Design review of a nanobody against an ArsR family regulator

The target was an ArsR family DNA-binding transcriptional regulator from Euryarchaeota.

Target sequence: MVERPRNDPDLDAIFGALAHPTRRELIEQLAGGPESVGELAEPHDMSLAAVSKHLQVLEDAGLIEVEKDGRVRRCHLEAAPLSDAFGWLTQYRVFWEDRFDALADHLEDDQNDRSRDD

Starting nanobody, numbered sequentially rather than by an antibody scheme: QLQLVESGGGLVQPGGSLRLSCEASGFDLGHVNTGWYRQAPGKQRELVAFIPVGGSPRYADSVKGRFTISRDNAKNTVYLQMNSLRPEDTAIYYCATRRYSPGKSRPYELYWGKGTPVTVSS

Structure prediction before any mutation:
């Protein structure tokens, strides 16, 4: 297996972790502050074991850090990988911002002959 | 002082509506996750509705479609609108939030209100 450089983002792991609604919901919970595994499971209709499996996927992607607080495991959101995913997505924003702007310009060119009198 | 105060409970007939309020003082509900819980006599306290800082509210299956949680940041208040109330909704309702203060001796704190009773009975 080829070892990756440490500074390269693992976009497969990051996007894979985000490609599940439960994991996105867990991230949303952690945006409100650190929570224990039990606290994270509370608003979900699923077992602690099922939530822990989702948390492991998030941890492996670097999206959370787990801290031991006595006998309790608390999860902290790590936002740096989200910035990597955002950076990858942002290079493509021109296709939907400019596409809407280009469509608007095309429609406005046709409509300027008609709608300037409005 | 850091407080959560619930209000709006009472006696209501089945099918009726109530709006519960949870007003915070001493901290900002817009920056913490807030939950409404209920406890019926002889039962464990259960999460009813949850509003995270980011994302969408979540509901227990037993109340989904009937209850709505919302937040008014200007009033520092979280609401629970309860419609189509049933006798099994009878409980004491509590709001709760967690606060994280890094660097403190007790950095993780859980705050509960005193509760507001709701009775659904004909």
């Amino acid at each position: 297996m080829v070892e990756r450089p440490r500074n390269d983002p693992d976009l497969d792991a990051i996007f894979g972790a985000l490609a599940h609604p439960t994991r996105r919901e867990l991230i949303e919970q952690l945006a409100g502050g650190p929570e224990s595994v039990g606290e994270l499971a509370e608003p979900h209709d699923m077992s602690l074991a099922a939530v822990s499996k989702h948390l492991q996927v998030l941890e492996d992607a670097g999206l959370i850090e787990v801290e031991k607080d006595g006998r309790v495991r608390r999860c902290h959101l790590e936002a740096a990988p989200l910035s990597d995913a955002f950076g990858w997505l942002t290079q493509y924003r021109v296709f939907w911002e400019d596409r809407f702007d280009a469509l608007a310009d095309h429609l406005e060119d046709d409509q300027n002959d008609r709608s300037r009198d409005d | 002082q850091l407080q959560l105060v619930e209000s709006g409970g009472g006696l209501v007939q089945p099918g009726g509506s109530l709006r519960l309020s949870c007003e915070a003082s001493g901290f900002d509900l817009g920056h913490v996750n807030t939950g409404w819980y209920r406890q019926a006599p002889g039962k464990q306290r259960e999460l009813v509705a949850f509003i995270p800082v980011g994302g969408s509210p979540r509901y227990a299956d037993s109340v989904k479609g009937r209850f709505t949680i919302s937040r008014d940041n200007a009033k520092n208040t979280v609401y629970l609108q309860m419609n189509s109330l049933r006798p099994e909704d009878t409980a004491i309702y509590y709001c709760a939030t967690r606060r994280y203060s890094p660097g403190k001796s007790r950095p993780y704190e859980l705050y509960w209100g005193k509760g507001t009773p709701v009775t659904v009975s004909s």

Nothing was measured at the bench, so all structures and effects on binding are a model's predictions.

The first variant carried R58K in CDR2, where the arginine formed a salt bridge with target E25 and lay against Q29 and P43. The modelled interaction was essentially unchanged, and the starting nanobody remained the working design. Lysine kept the bridge and the contact with target P43 but not Q29, while binder R98 lost its bridge to target E42. Either positive side chain apparently served in this setting.

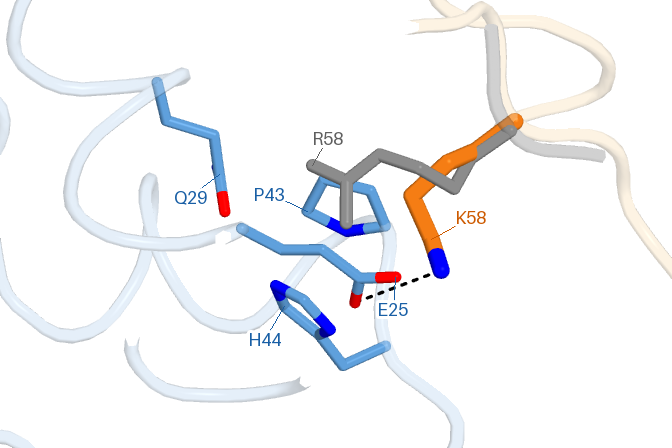
R58K, with the old side chain in gray, the new one in orange, and target E25, Q29, P43 and H44 in blue. Dashes in these pictures mark polar contacts in a single prediction; a bond that most other predictions lack is treated as absent in the text.

Y108R replaced a CDR3 tyrosine that rested on target P34, D69 and R74 and hydrogen-bonded to E67 and H76. The swap was predicted to impair binding severely and was dropped. No reliable pose emerged, so the cause is uncertain, but arginine gives up the aromatic ring and could bring a positive charge near target R74.

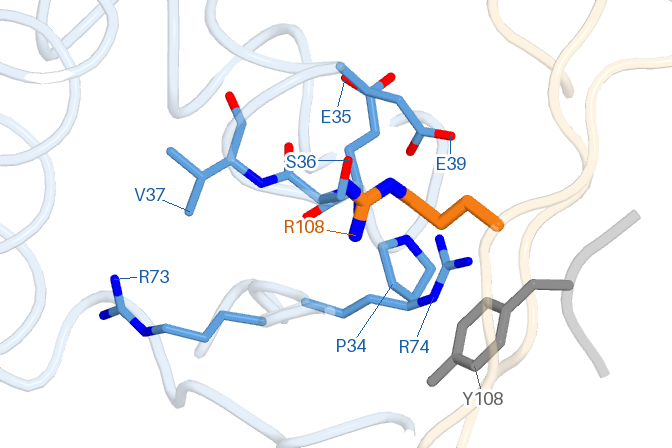
Y108R laid onto the earlier design's pose, with target P34, E35, E39 and R74 among the residues drawn.

In CDR2, S56E changed a serine that only grazed target E28. The modelled interaction became much weaker, and serine stayed. The variant could not be placed with confidence, though repulsion between the new glutamate and target E28 is a plausible cause.

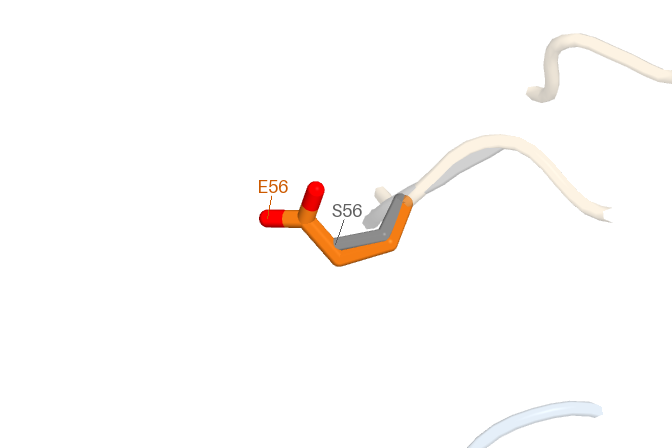
S56E laid onto the earlier design's pose, with no target residue close enough to be drawn.

R58W put tryptophan in place of the arginine that contacted target E25, Q29 and P43. Predicted binding fell sharply, leaving the working design as it was. There was no dependable pose to inspect, but a bulky, neutral ring cannot supply the salt bridge to target E25.

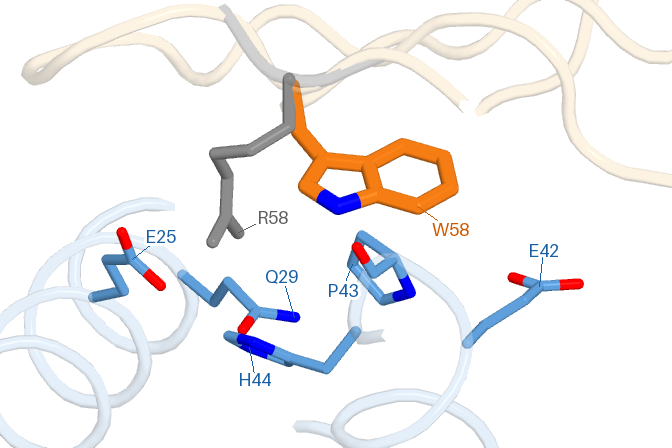
R58W superimposed on the earlier design's pose, beside target E25, Q29, E42, P43 and H44.

P52M/V53A/G54L altered three consecutive CDR2 residues. The proline and glycine had only brushed target E28, while the valine sat against target G32. Together the swaps were predicted to improve binding greatly, and this became the working design. Binder M52 packed against target E28 and Q29, L54 lay against that same glutamate, and S56 gained a hydrogen bond to it. The smaller A53 scarcely reached target G32, binder F50 lost contact with target Q29, and binder R98 lost its bridge to target E42. The longer nonpolar side chains probably helped by covering the carbon portions of the target's helical side chains, although no single swap can be credited.

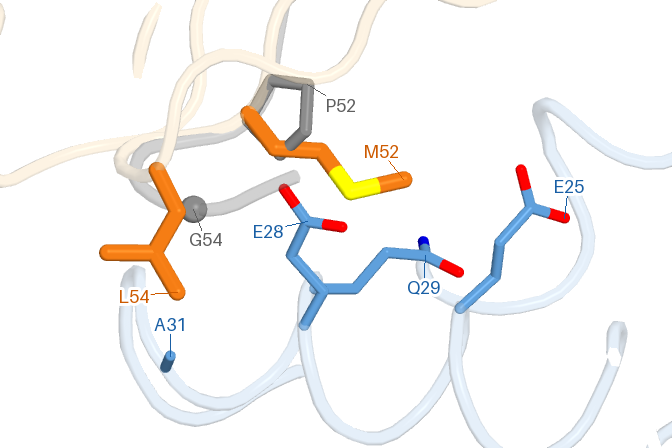
P52M and G54L with target E25, E28, Q29 and A31.

R58K was then tried on this background, where the arginine bridged to target E25 and touched P43. This time the modelled interaction grew stronger, and lysine was carried forward. It preserved both contacts and added one with target H44. The remodelled CDR2 may have suited the slimmer side chain, which would explain why the same swap had earlier made no difference.

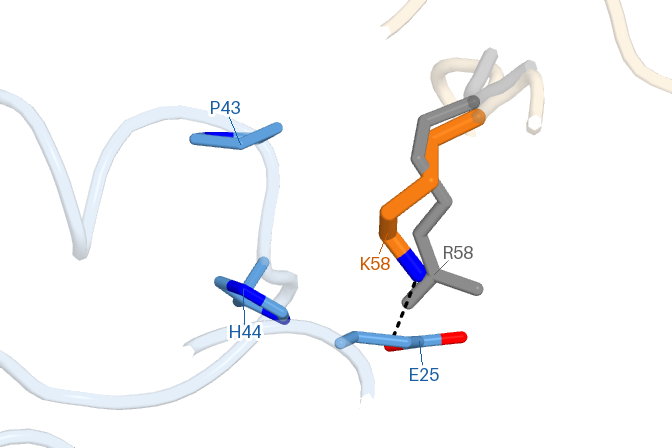
R58K with target E25, P43 and H44.

S56T added a methyl group to a serine that now hydrogen-bonded to target E28 through both backbone and side chain. It was predicted to improve binding and joined the working design. Threonine retained both bonds, and new packing appeared between binder N33 and target Q29, binder M52 and target E25, and binder A53 and target A31. Meanwhile target H44 lost its contact with binder K58, and target H76 lost those with binder Y100 and Y108. The branched side chain may have steadied the loop against the helix while keeping the hydroxyl.

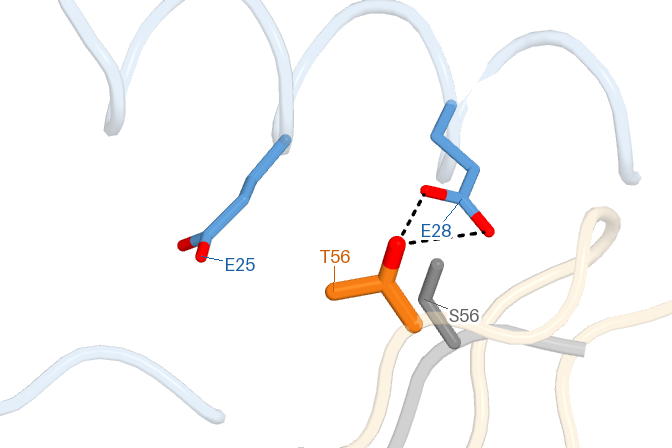
S56T with target E25 and E28.

F50P/K58H/Y108M replaced the phenylalanine lying on target P43, the lysine engaging target E25 and P43, and the tyrosine meeting target P34, R74 and E67. The modelled interaction was far weaker, and none of the swaps was kept. Without a trustworthy pose, the loss cannot be apportioned. Proline could have distorted the strand leading into the CDR2 loop, histidine is mostly uncharged, and methionine lacks tyrosine's hydroxyl.

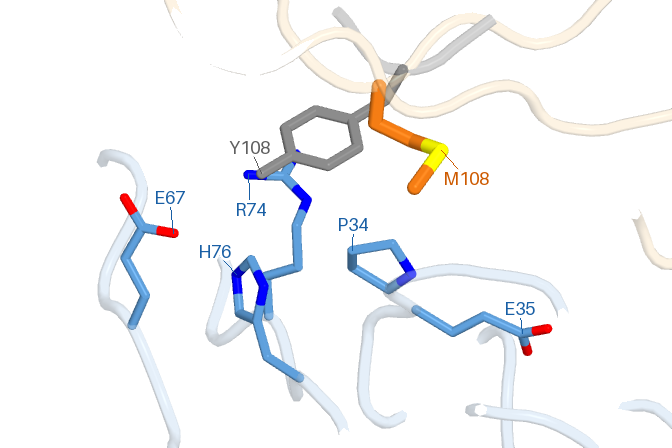
Y108M with target P34, E35, E67, R74 and H76.

M52K/R98E/Y100T involved both CDR2 and CDR3. The methionine had covered target E25, E28 and Q29, the arginine had formed salt bridges with target E39 and E42, and the tyrosine had rested on target P34. The combination was predicted to impair binding heavily and was set aside. It gave no reliable pose. Reversing a charge beside two target glutamates is a likely contributor, but lost packing at the other two positions could also have mattered.

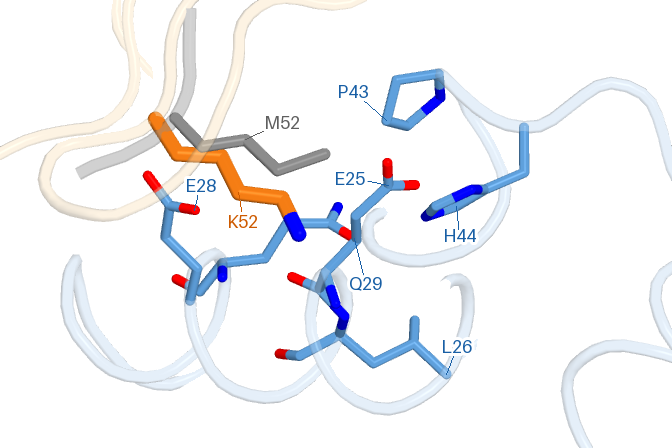
M52K laid onto the earlier design's pose, with target E25, L26, E28, Q29, P43 and H44.

Y108R returned on the updated working design, whose tyrosine packed against target P34 and R74 and hydrogen-bonded to E67. The modelled interaction weakened, so tyrosine was retained. Arginine found a salt bridge with target E39, but it abandoned the old contacts and sat near the positive target R74. The new ion pair seemingly did not repay those costs.

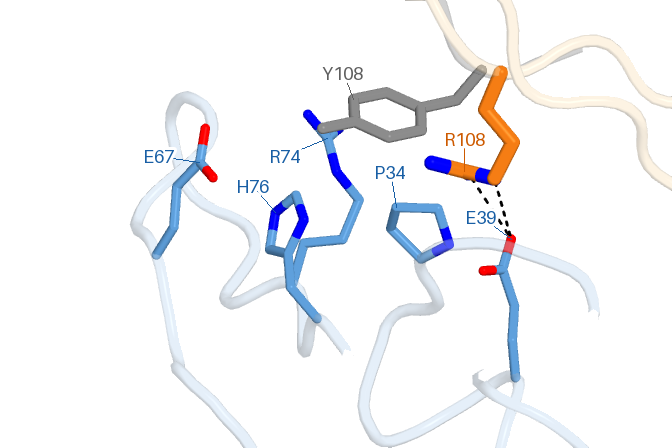
Y108R with target P34, E39, E67, R74 and H76.

H31L/T56R/Y108E changed a CDR1 histidine that skimmed target A31 and G32, the threonine bonded to target E28, and the tyrosine at target P34, R74 and E67. Predicted binding declined, and the variant was not adopted. Binder R56 formed salt bridges with target E25 and E28, but L31 hardly met target G32 and E108 hardly met target R74. The hydrogen bonds to target E28 from the threonine and from the backbone of binder L54 also disappeared. These losses, with that of the tyrosine, may have outweighed the added charge pairing.

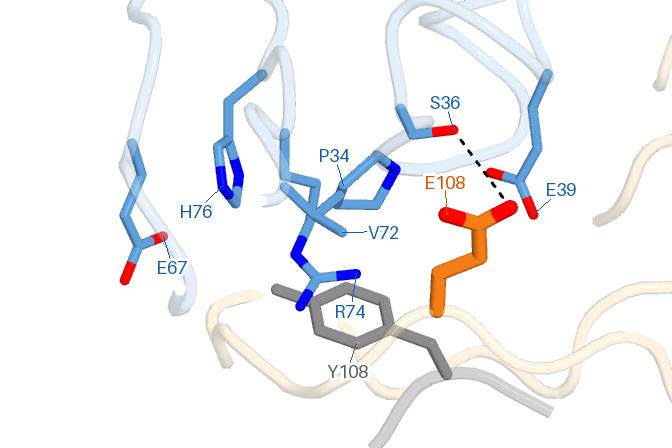
Y108E with nearby target residues including P34, E39, E67, R74 and H76.

H31G/M52F/Y108R replaced the same histidine and tyrosine, along with the methionine spanning target E25, E28 and Q29. A much weaker modelled interaction left the working design in place. Binder F52 kept the methionine's partners and also reached target P43, while G31 made only a glancing contact with target G32. Binder R108 again paired with target E39 close to R74. Since Y108R alone had cost less, one or both of the other swaps probably added to the damage, though the contacts do not clearly show how.

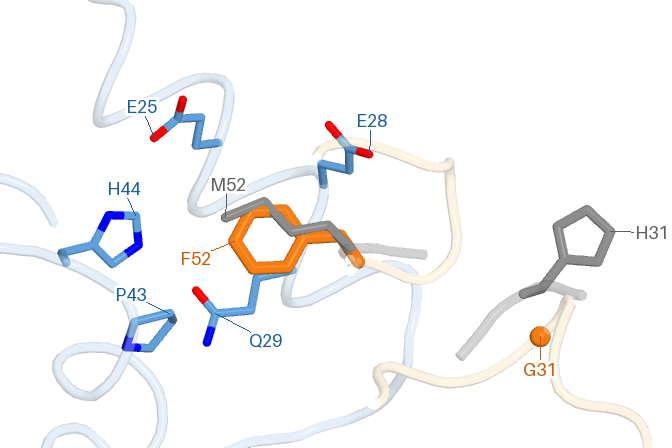
M52F and H31G with target E25, E28, Q29, P43 and H44.

K58H, on its own, exchanged the lysine that bridged to target E25 and leaned on P43. It was predicted to impair binding greatly and was discarded. Histidine still touched target P43 and hydrogen-bonded to its backbone, but the salt bridge was gone, as were the backbone bonds from binder L54 and G55 to target E28. The charge at this position may therefore help seat the whole CDR2 loop.

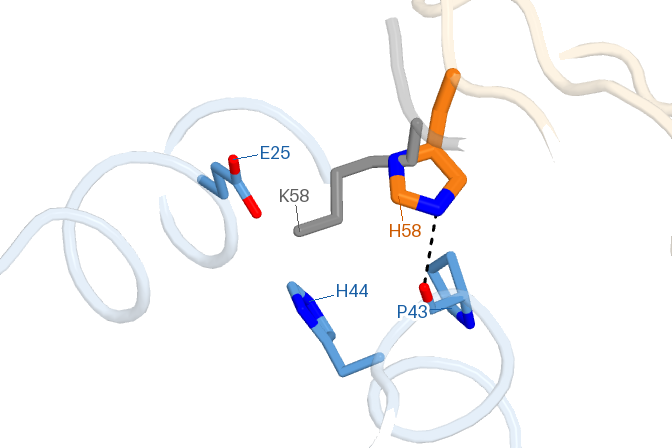
K58H with target E25, P43 and H44.

Y108Q substituted a neutral amide for the ring that contacted target P34, R74 and E67. The modelled interaction got weaker, and the swap was not carried forward. Glutamine lay against target G33 and hydrogen-bonded to the backbone of P34, while binder P107 took up contact with target R74. These contacts apparently could not replace a broad ring whose hydroxyl reached target E67.

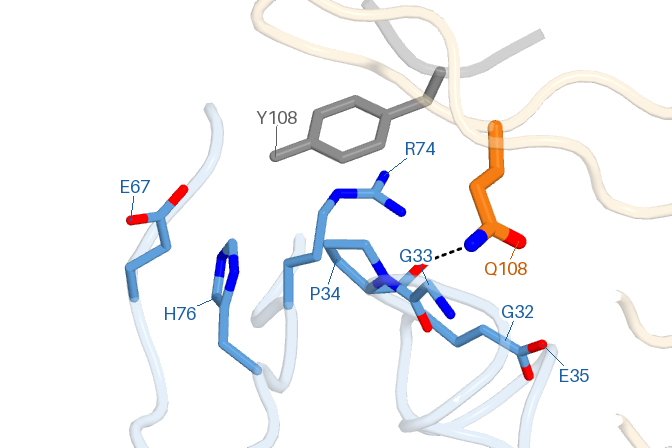
Y108Q with surrounding target residues including G33, P34, E67 and R74.

Y100K replaced the other CDR3 tyrosine resting on target P34. Binding was predicted to suffer, so this tyrosine also stayed. Lysine made no lasting contact with the target, and binder Y108 lost its packing against target R74. Even on this acidic surface, a positive charge without a partner seemed a poor trade for a ring against proline.

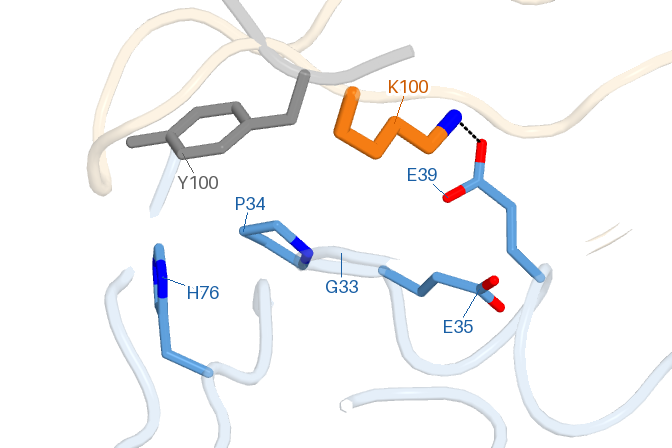
Y100K with target G33, P34, E35, E39 and H76.

K58Y placed tyrosine where lysine had engaged target E25 and P43. The modelled interaction weakened greatly, and lysine was kept. Tyrosine held on to target P43 alone, and binder L54 lost its backbone bond to target E28, although the CDR3 tyrosines regained contact with target H76. As with histidine, losing the salt bridge probably loosened CDR2.

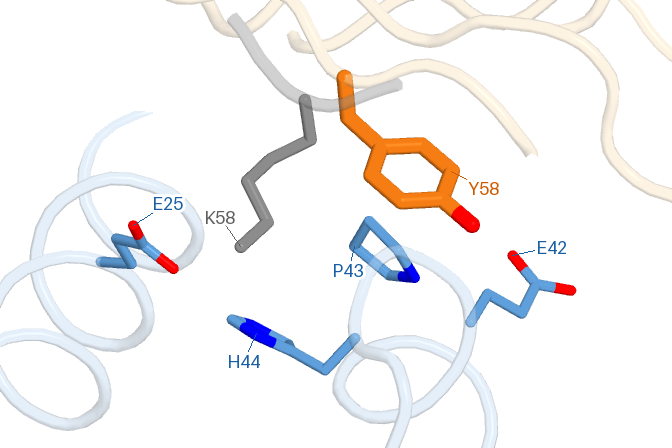
K58Y with target E25, E42, P43 and H44.

The best design overall was P52M/V53A/G54L/S56T/R58K, which had a confidently modelled interface and was predicted to bind far better than the starting nanobody.

Final sequence: QLQLVESGGGLVQPGGSLRLSCEASGFDLGHVNTGWYRQAPGKQRELVAFIMALGTPKYADSVKGRFTISRDNAKNTVYLQMNSLRPEDTAIYYCATRRYSPGKSRPYELYWGKGTPVTVSS

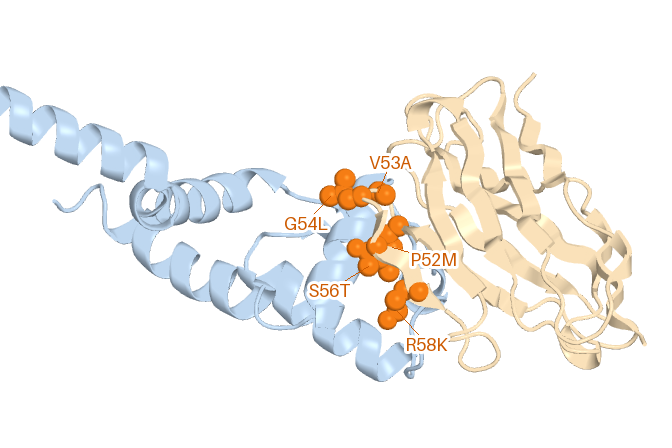
The whole final complex, with the target in pale blue, the binder in pale orange, and side chains that differ from the start as orange spheres.

The predictions favored a binder whose CDR2 fitted closely against the target helix bearing E25, E28 and Q29. Nonpolar M52, A53 and L54 provided that fit as a group, with threonine at binder position 56 and the backbone of positions 54 to 56 hydrogen-bonding to target E28. Binder position 58 needed a positive side chain for target E25, preferably lysine once the loop was remodelled. In CDR3, tyrosines were favored at 100 and 108, both against target P34 and the latter also reaching R74 and E67.

The rest of the modelled interface paired binder R98 with target E39 and E42, binder N33 with target Q29 and E35, and binder Y37, L47 and F50 with the target's E42 and P43 patch, though none of these was varied alone. The predictions argued against glutamate at binder position 56, neutral rings at 58, and giving up either contacting CDR3 tyrosine, even in exchange for a new salt bridge.